The target is holo-[acyl-carrier-protein] synthase from Betaproteobacteria.

Target sequence: MIFGIGTDIVEIQRIEKIFSKFNNRFAKKILSKKEYEAFQISNAPAHFLAKRFAAKEAVAKALGLGFRDPISFHGIEVDHNDLGAPFFKFNAQISKFLDQKKINKCHLSISDEKNIASAFVVLEV

Starting minibinder: MKKIEDLTEEELKKLLEQKGLRIMIKDLKDEELADEFDEEYLGRDDDEPFTEKNKEAMKKAFELAGITEKTVDEALKDR

Predicted starting complex, target first:
Amino acid sequence: MIFGIGTDIVEIQRIEKIFSKFNNRFAKKILSKKEYEAFQISNAPAHFLAKRFAAKEAVAKALGLGFRDPISFHGIEVDHNDLGAPFFKFNAQISKFLDQKKINKCHLSISDEKNIASAFVVLEV
Amino acid sequence: MKKIEDLTEEELKKLLEQKGLRIMIKDLKDEELADEFDEEYLGRDDDEPFTEKNKEAMKKAFELAGITEKTVDEALKDR
């Protein structure tokens, strides 16, 4: 049964403008510490940031809370499995919230083009 | 209902944590206002106190993003 869905679309040009001016201060607003380590070796930093922002925004929408406690950008981490498919890792506070809502599956899809990144999330109970 | 201009620094910080990135990335179409918000949101050290200029820039951005007194109450609501 579906608990919620969320989607978000991000213009990469806007991300490039902000990143060119604020660099790591901007990236650290979006990324967990582990994601930031992967970001530092990325050859497409604006795409990396845009995809992470879109993914985290999409799951916050799917939960119905946005970034209200316990949902935070740093508490959400995007990782990839052995097949290269993206998935979420959540901190303890968010994991507890998911358990309380009986959400047991979280599906994530991320796409990008030259100027757009998008993410789509489905949460199952 | 609490007006945006009456918010404490702690409450403003909480709203920025919840909404600041989306406002910066997506909600501001006026380039001058967007540049002003970006500087006030990212250009300051985390422990710098808010100035009247900072608060005014945030108020304008929140209004254009559709944040109302009801939205403020909901965003600051304890769980």

Every structure and outcome here is a computed prediction, not a measurement.

The first trial puts glutamate in place of the binder's Asp45, a loop residue paired with target Arg25, and asparagine in place of Lys77, which has no stable contact. The variant scores level with the starting design, which remains the current lead. Glutamate keeps the salt bridge, suggesting that either acid can serve here.

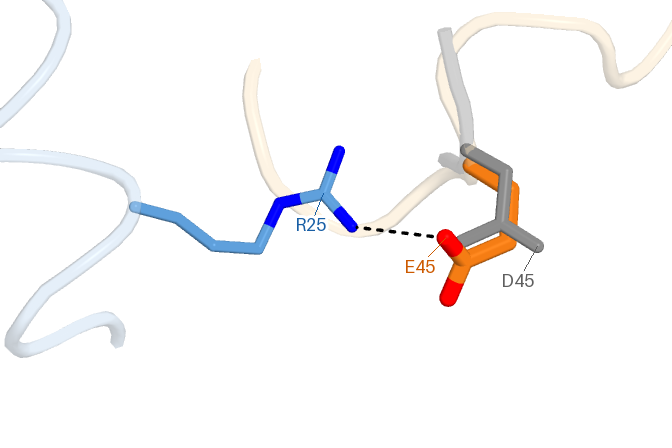
Glutamate in place of Asp45 beside target Arg25, with the old side chain gray, the new one orange and target residues blue. Here and below, any dashes link polar atoms that lie close in one sampled model; the text follows the consensus of the predictions, so the two can differ.

Next come glutamate in place of Tyr41, which rests against target Lys29, and phenylalanine in place of Asp46, which grazes target Arg25. The pair scores far below the current lead and has no reliable pose. Losing the aromatic ring or the loop's charge could be responsible.

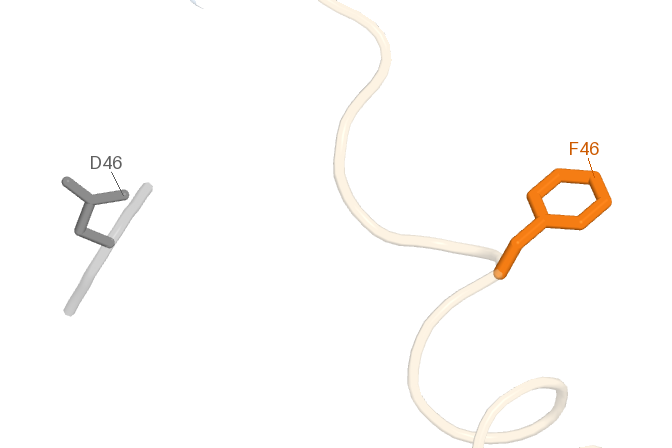
Phenylalanine in place of Asp46, overlaid on the earlier pose.

The binder's Arg22 forms a salt bridge with target Glu57, close to the like-charged Lys61. Tryptophan in place of Arg22 is tried with glycine in place of Ala34, near target Arg14, and histidine in place of Tyr41. This variant underperforms badly in silico and cannot be placed confidently. Tryptophan cannot make the salt bridge, and glycine may loosen the second helix.

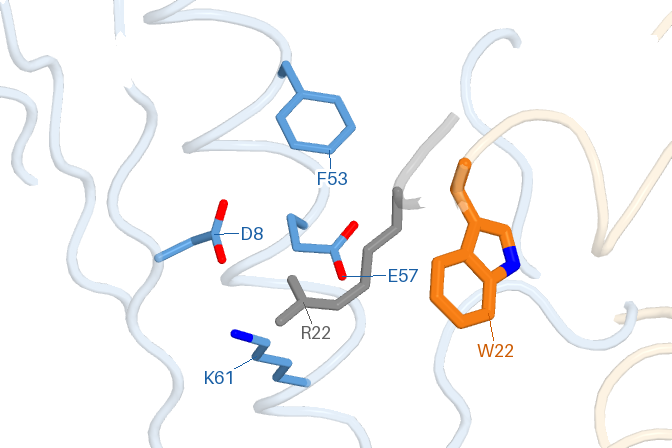
Tryptophan in place of Arg22, overlaid on the earlier pose near target Asp8, Phe53, Glu57 and Lys61.

Aspartate in place of Ile25 changes a first-helix residue nestled against target Ile15, Phe26 and Phe53. Alone, it scores far below the current lead and leaves the pose uncertain. The likely cost is burying a charge, stripped of its water, among hydrophobic side chains.

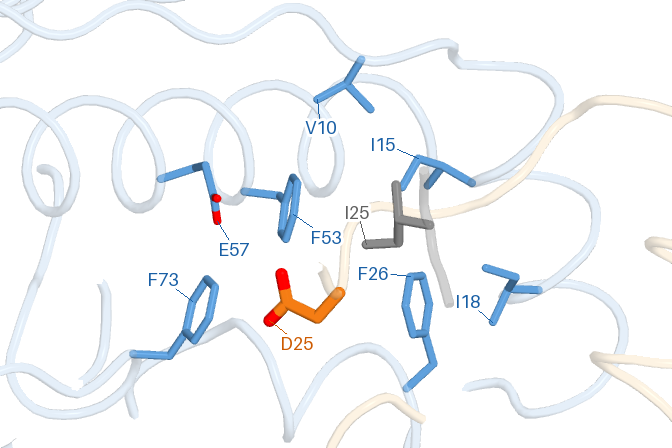
Aspartate in place of Ile25, overlaid on the earlier pose near target Ile15, Phe26 and Phe53.

One turn away, the binder's Leu21 touches target Phe26, Lys29, Ile30 and Phe73. Tyrosine in place of Leu21 comes with aspartate in place of Arg44, which has a backbone hydrogen bond to target Arg25. The result scores far lower, with no dependable pose. Tyrosine may be too large or polar for the site, though its effect is not isolated.

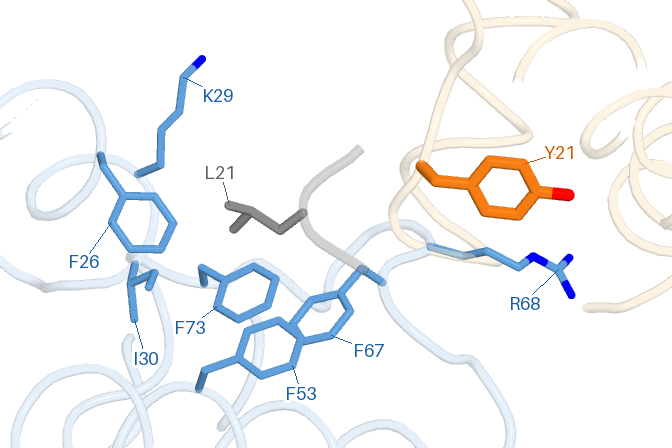
Tyrosine in place of Leu21, overlaid on the earlier pose near target Phe26, Lys29, Ile30 and Phe73.

Tryptophan in place of Tyr41 enlarges the ring lying against target Lys29. It outperforms the starting design in silico and becomes the current lead. The Lys29 contact persists, and binder Leu21 now also reaches target Phe53. The broader ring probably covers the lysine's hydrocarbon stem better.

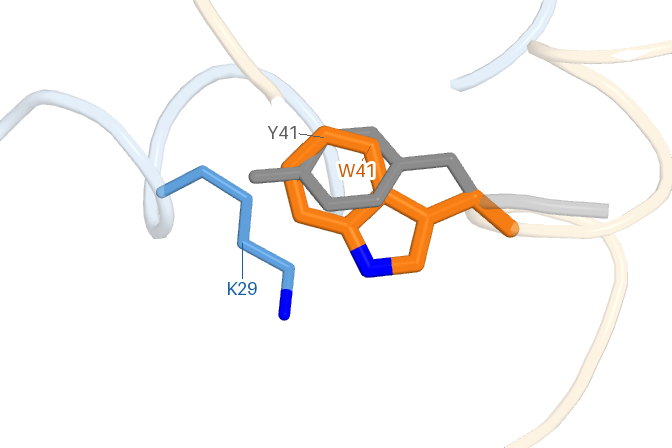
Tryptophan in place of Tyr41 beside target Lys29.

Three mutations on the second helix follow: aspartate in place of Glu31, serine in place of Glu39 and tyrosine in place of Leu42. Glu31 brushes target Lys17, Glu39 pairs with target Lys21, and Leu42 sits on target Phe22, Phe26 and Lys29. Together they score far below the current lead. Asp31 gains a salt bridge to Lys17 and Tyr42 keeps leucine's partners, but Ser39 gives up its bridge and binder Trp41 leaves Lys29. Those losses may outweigh the gain.

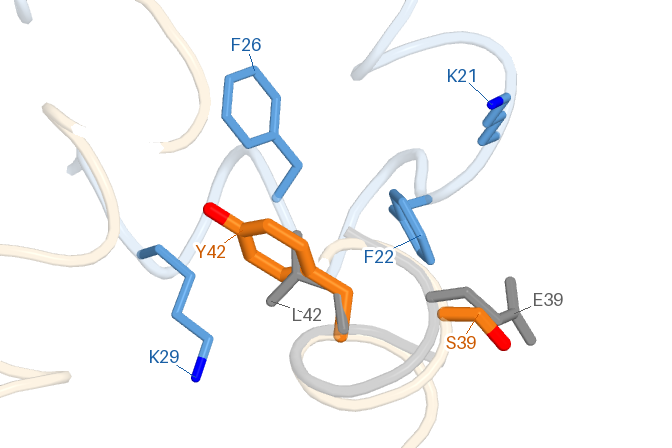
Tyrosine in place of Leu42 and serine in place of Glu39, with target Lys21, Phe22, Phe26 and Lys29.

The binder's Asp38 pairs with target Arg14 and leans on target Phe22. Alanine in place of Asp38 is combined with tyrosine in place of Asp73, which has no lasting contact. This design scores above the current lead, and both mutations are carried forward. Ala38 still touches Phe22, while binder Glu31 and Asp35 take over pairing with Arg14. A methyl group may suit the aromatic neighbor better than a charge does, although Tyr73, still off the interface, could contribute.

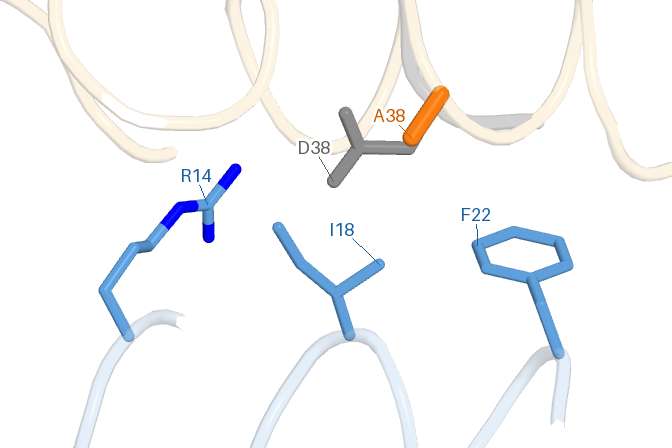
Alanine in place of Asp38, with target Arg14, Ile18 and Phe22.

Asparagine in place of Gly43 adds a side chain where the binder only skims target Phe22 and Arg25. It scores about even with the current lead and is not kept. Asn43 settles against Phe22, but binder Glu31 loses its bridge to target Arg14, perhaps canceling any benefit.

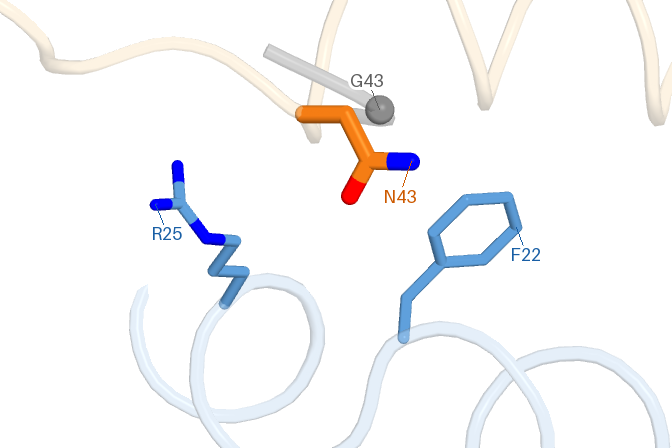
Asparagine in place of Gly43, with target Phe22 and Arg25.

Another trial puts tryptophan in place of Leu21, beside target Phe26 and Phe73, and valine in place of Arg44, beside target Arg25. In silico it underperforms by a wide margin. Valine preserves the backbone hydrogen bond and tryptophan contacts the same hydrophobic patch, yet binder Lys26 comes off target Phe53, and binder Trp41 off target Lys29. The bulky ring may displace its neighbors.

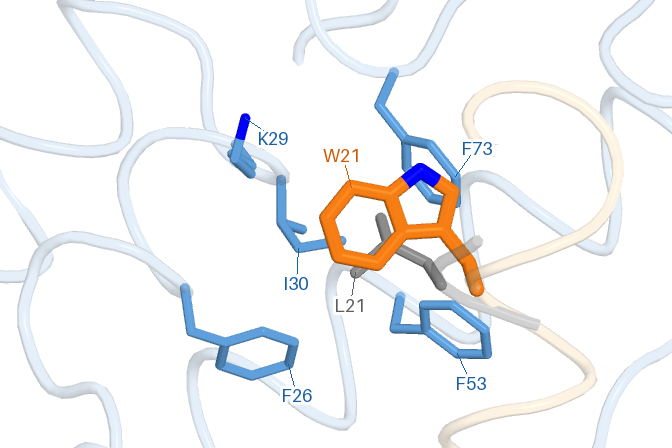
Tryptophan in place of Leu21, with target Phe26, Lys29, Ile30, Phe53 and Phe73.

Glutamate in place of Ile25, in the hydrophobic patch, is joined by serine in place of Ala34, near target Arg14, and tyrosine in place of Asp46, which now pairs with target Lys29. The variant scores far below the current lead, and its placement is unreliable. As with aspartate, a buried charge at position 25 is a plausible cause.

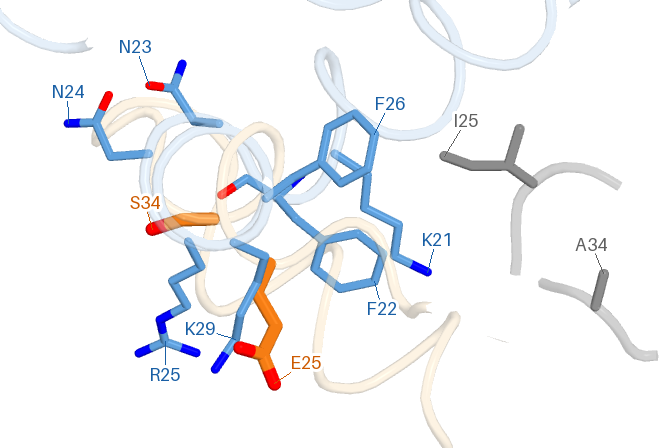
Glutamate in place of Ile25 and serine in place of Ala34, overlaid on the earlier pose with target Phe22, Arg25 and Phe26.

Valine in place of Ile25 shortens that same side chain. It comes with alanine in place of Asp46 and isoleucine in place of Glu74, acids paired with target Lys29 and Arg68 respectively. The combination scores far lower and yields no trustworthy pose. Looser packing, the removed charges or both could explain it.

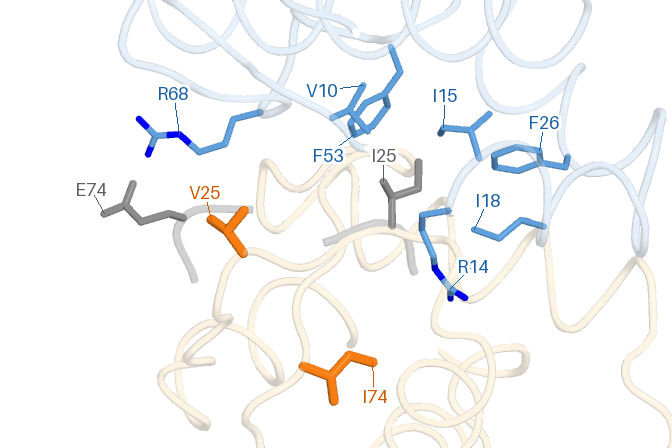
Valine in place of Ile25 and isoleucine in place of Glu74, overlaid on the earlier pose with target Ile15, Phe26, Phe53 and Arg68.

Arginine goes in place of both Gln18, which touches target Phe67, and Leu42, on target Phe22, Phe26 and Lys29. This heavily underperforms the current lead in silico. Arg18 pairs with target Asp69, but binder Lys14 loses that same partner, and Arg42 no longer reaches Phe26 or Lys29. The binder seems to swap one salt bridge for another while sacrificing hydrophobic packing.

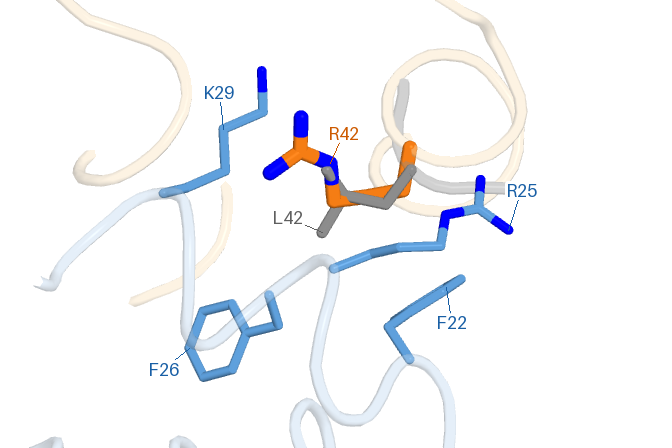
Arginine in place of Leu42, with target Phe22, Arg25, Phe26 and Lys29.

Serine in place of Asp46, the partner of target Lys29, accompanies tyrosine in place of Ala75, which lightly touches target Arg68. The design scores far below the current lead. Neither new residue holds a contact, and the bridges to target Asp69 from Lys14 and to target Arg14 from Glu31 also vanish. The lost charge pairs are a likely cause.

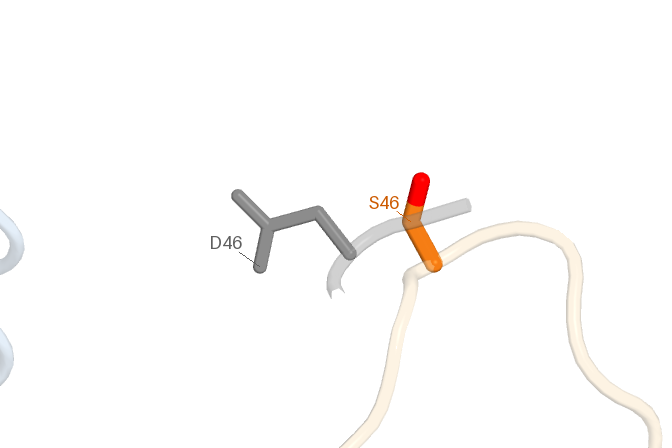
Serine in place of Asp46, with the old binder overlaid on the new pose.

The next trial puts glutamine in place of Glu17, valine in place of Ala57 and glutamine in place of Arg79. Of these, only Arg79 has even a glancing contact, with target Asp69. The trio scores above the current lead and replaces it. None of the new residues steadily touches the target, though binder Gln18 regains contact with target Arg68. The contacts do not clearly explain the improvement.

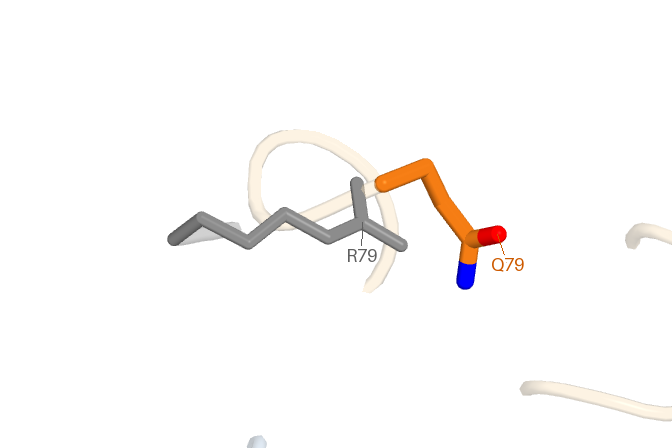
Glutamine in place of Arg79, with the old binder overlaid on the new pose.

Leucine in place of Glu39, the partner of target Lys21, is tested with tyrosine in place of Leu42, on target Phe22 and Phe26. The pair underperforms sharply in silico. Tyr42 adds packing against target Arg25, but Leu39 hardly meets the target, and binder Leu21 slips off target Phe53. The extra packing apparently cannot offset the losses.

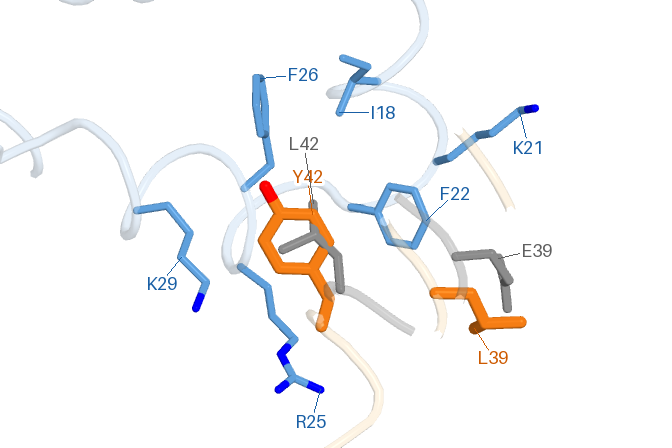
Tyrosine in place of Leu42 and leucine in place of Glu39, with target Lys21, Phe22, Arg25 and Phe26.

The binder's Lys26 pairs with target Asp8, hydrogen-bonds to the backbone of target Ile9 and lies against target Phe53. Arginine in place of Lys26 comes with threonine in place of Glu39 and tyrosine in place of Leu42. The variant scores far below the current lead. Arg26 keeps the polar contacts but loses Phe53, and Thr39 makes no bridge to target Lys21. Because Tyr42 always appears with the loss of Glu39, their effects cannot be separated.

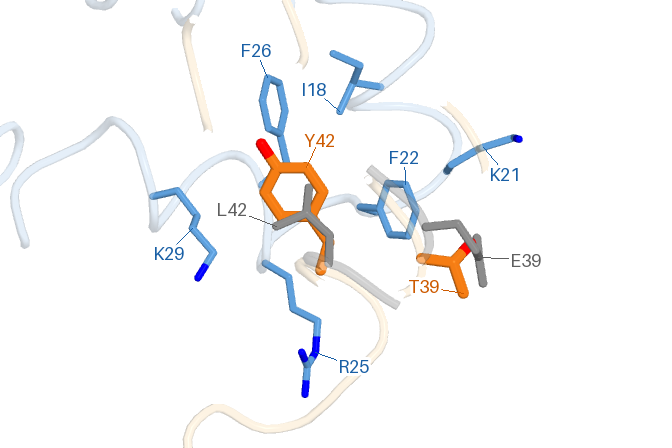
Tyrosine in place of Leu42 and threonine in place of Glu39, with target Lys21, Phe22, Phe26 and Lys29.

The best design overall carries Gln17, Ala38, Trp41, Val57, Tyr73 and Gln79. It scores far above the start, with a confidently predicted interface.

Final sequence: MKKIEDLTEEELKKLLQQKGLRIMIKDLKDEELADEFAEEWLGRDDDEPFTEKNKEVMKKAFELAGITEKTVYEALKDQ

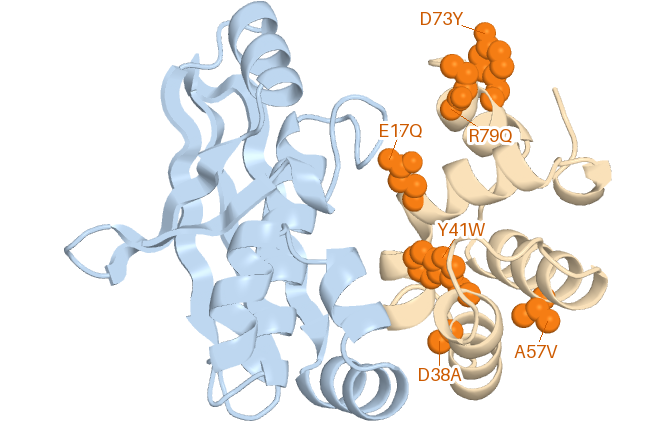
The final complex, with the target pale blue, the binder pale orange and the mutated side chains as orange spheres.

For this target, the predictions favor a core of aliphatic side chains: binder Leu21, Met24, Ile25 and Leu42 against the patch formed around target Phe22, Phe26, Phe53 and Phe73. At its edge, they favor tryptophan at binder position 41 over target Lys29 and accept a small alanine at 38.

Around that core, the favored design matches the target's charges. Binder acids at 31, 35, 39, 45, 46, 74 and 78 meet target Arg14, Lys17, Lys21, Arg25, Lys29 and Arg68, while binder Lys14, Arg22 and Lys26 meet target Asp69, Glu57 and Asp8. The clearest thing to avoid is an acid at position 25. On the weaker evidence of combined mutations, the predictions also disfavor large aromatics at 21, tyrosine or arginine at 42, and removing the acids at 39 and 46.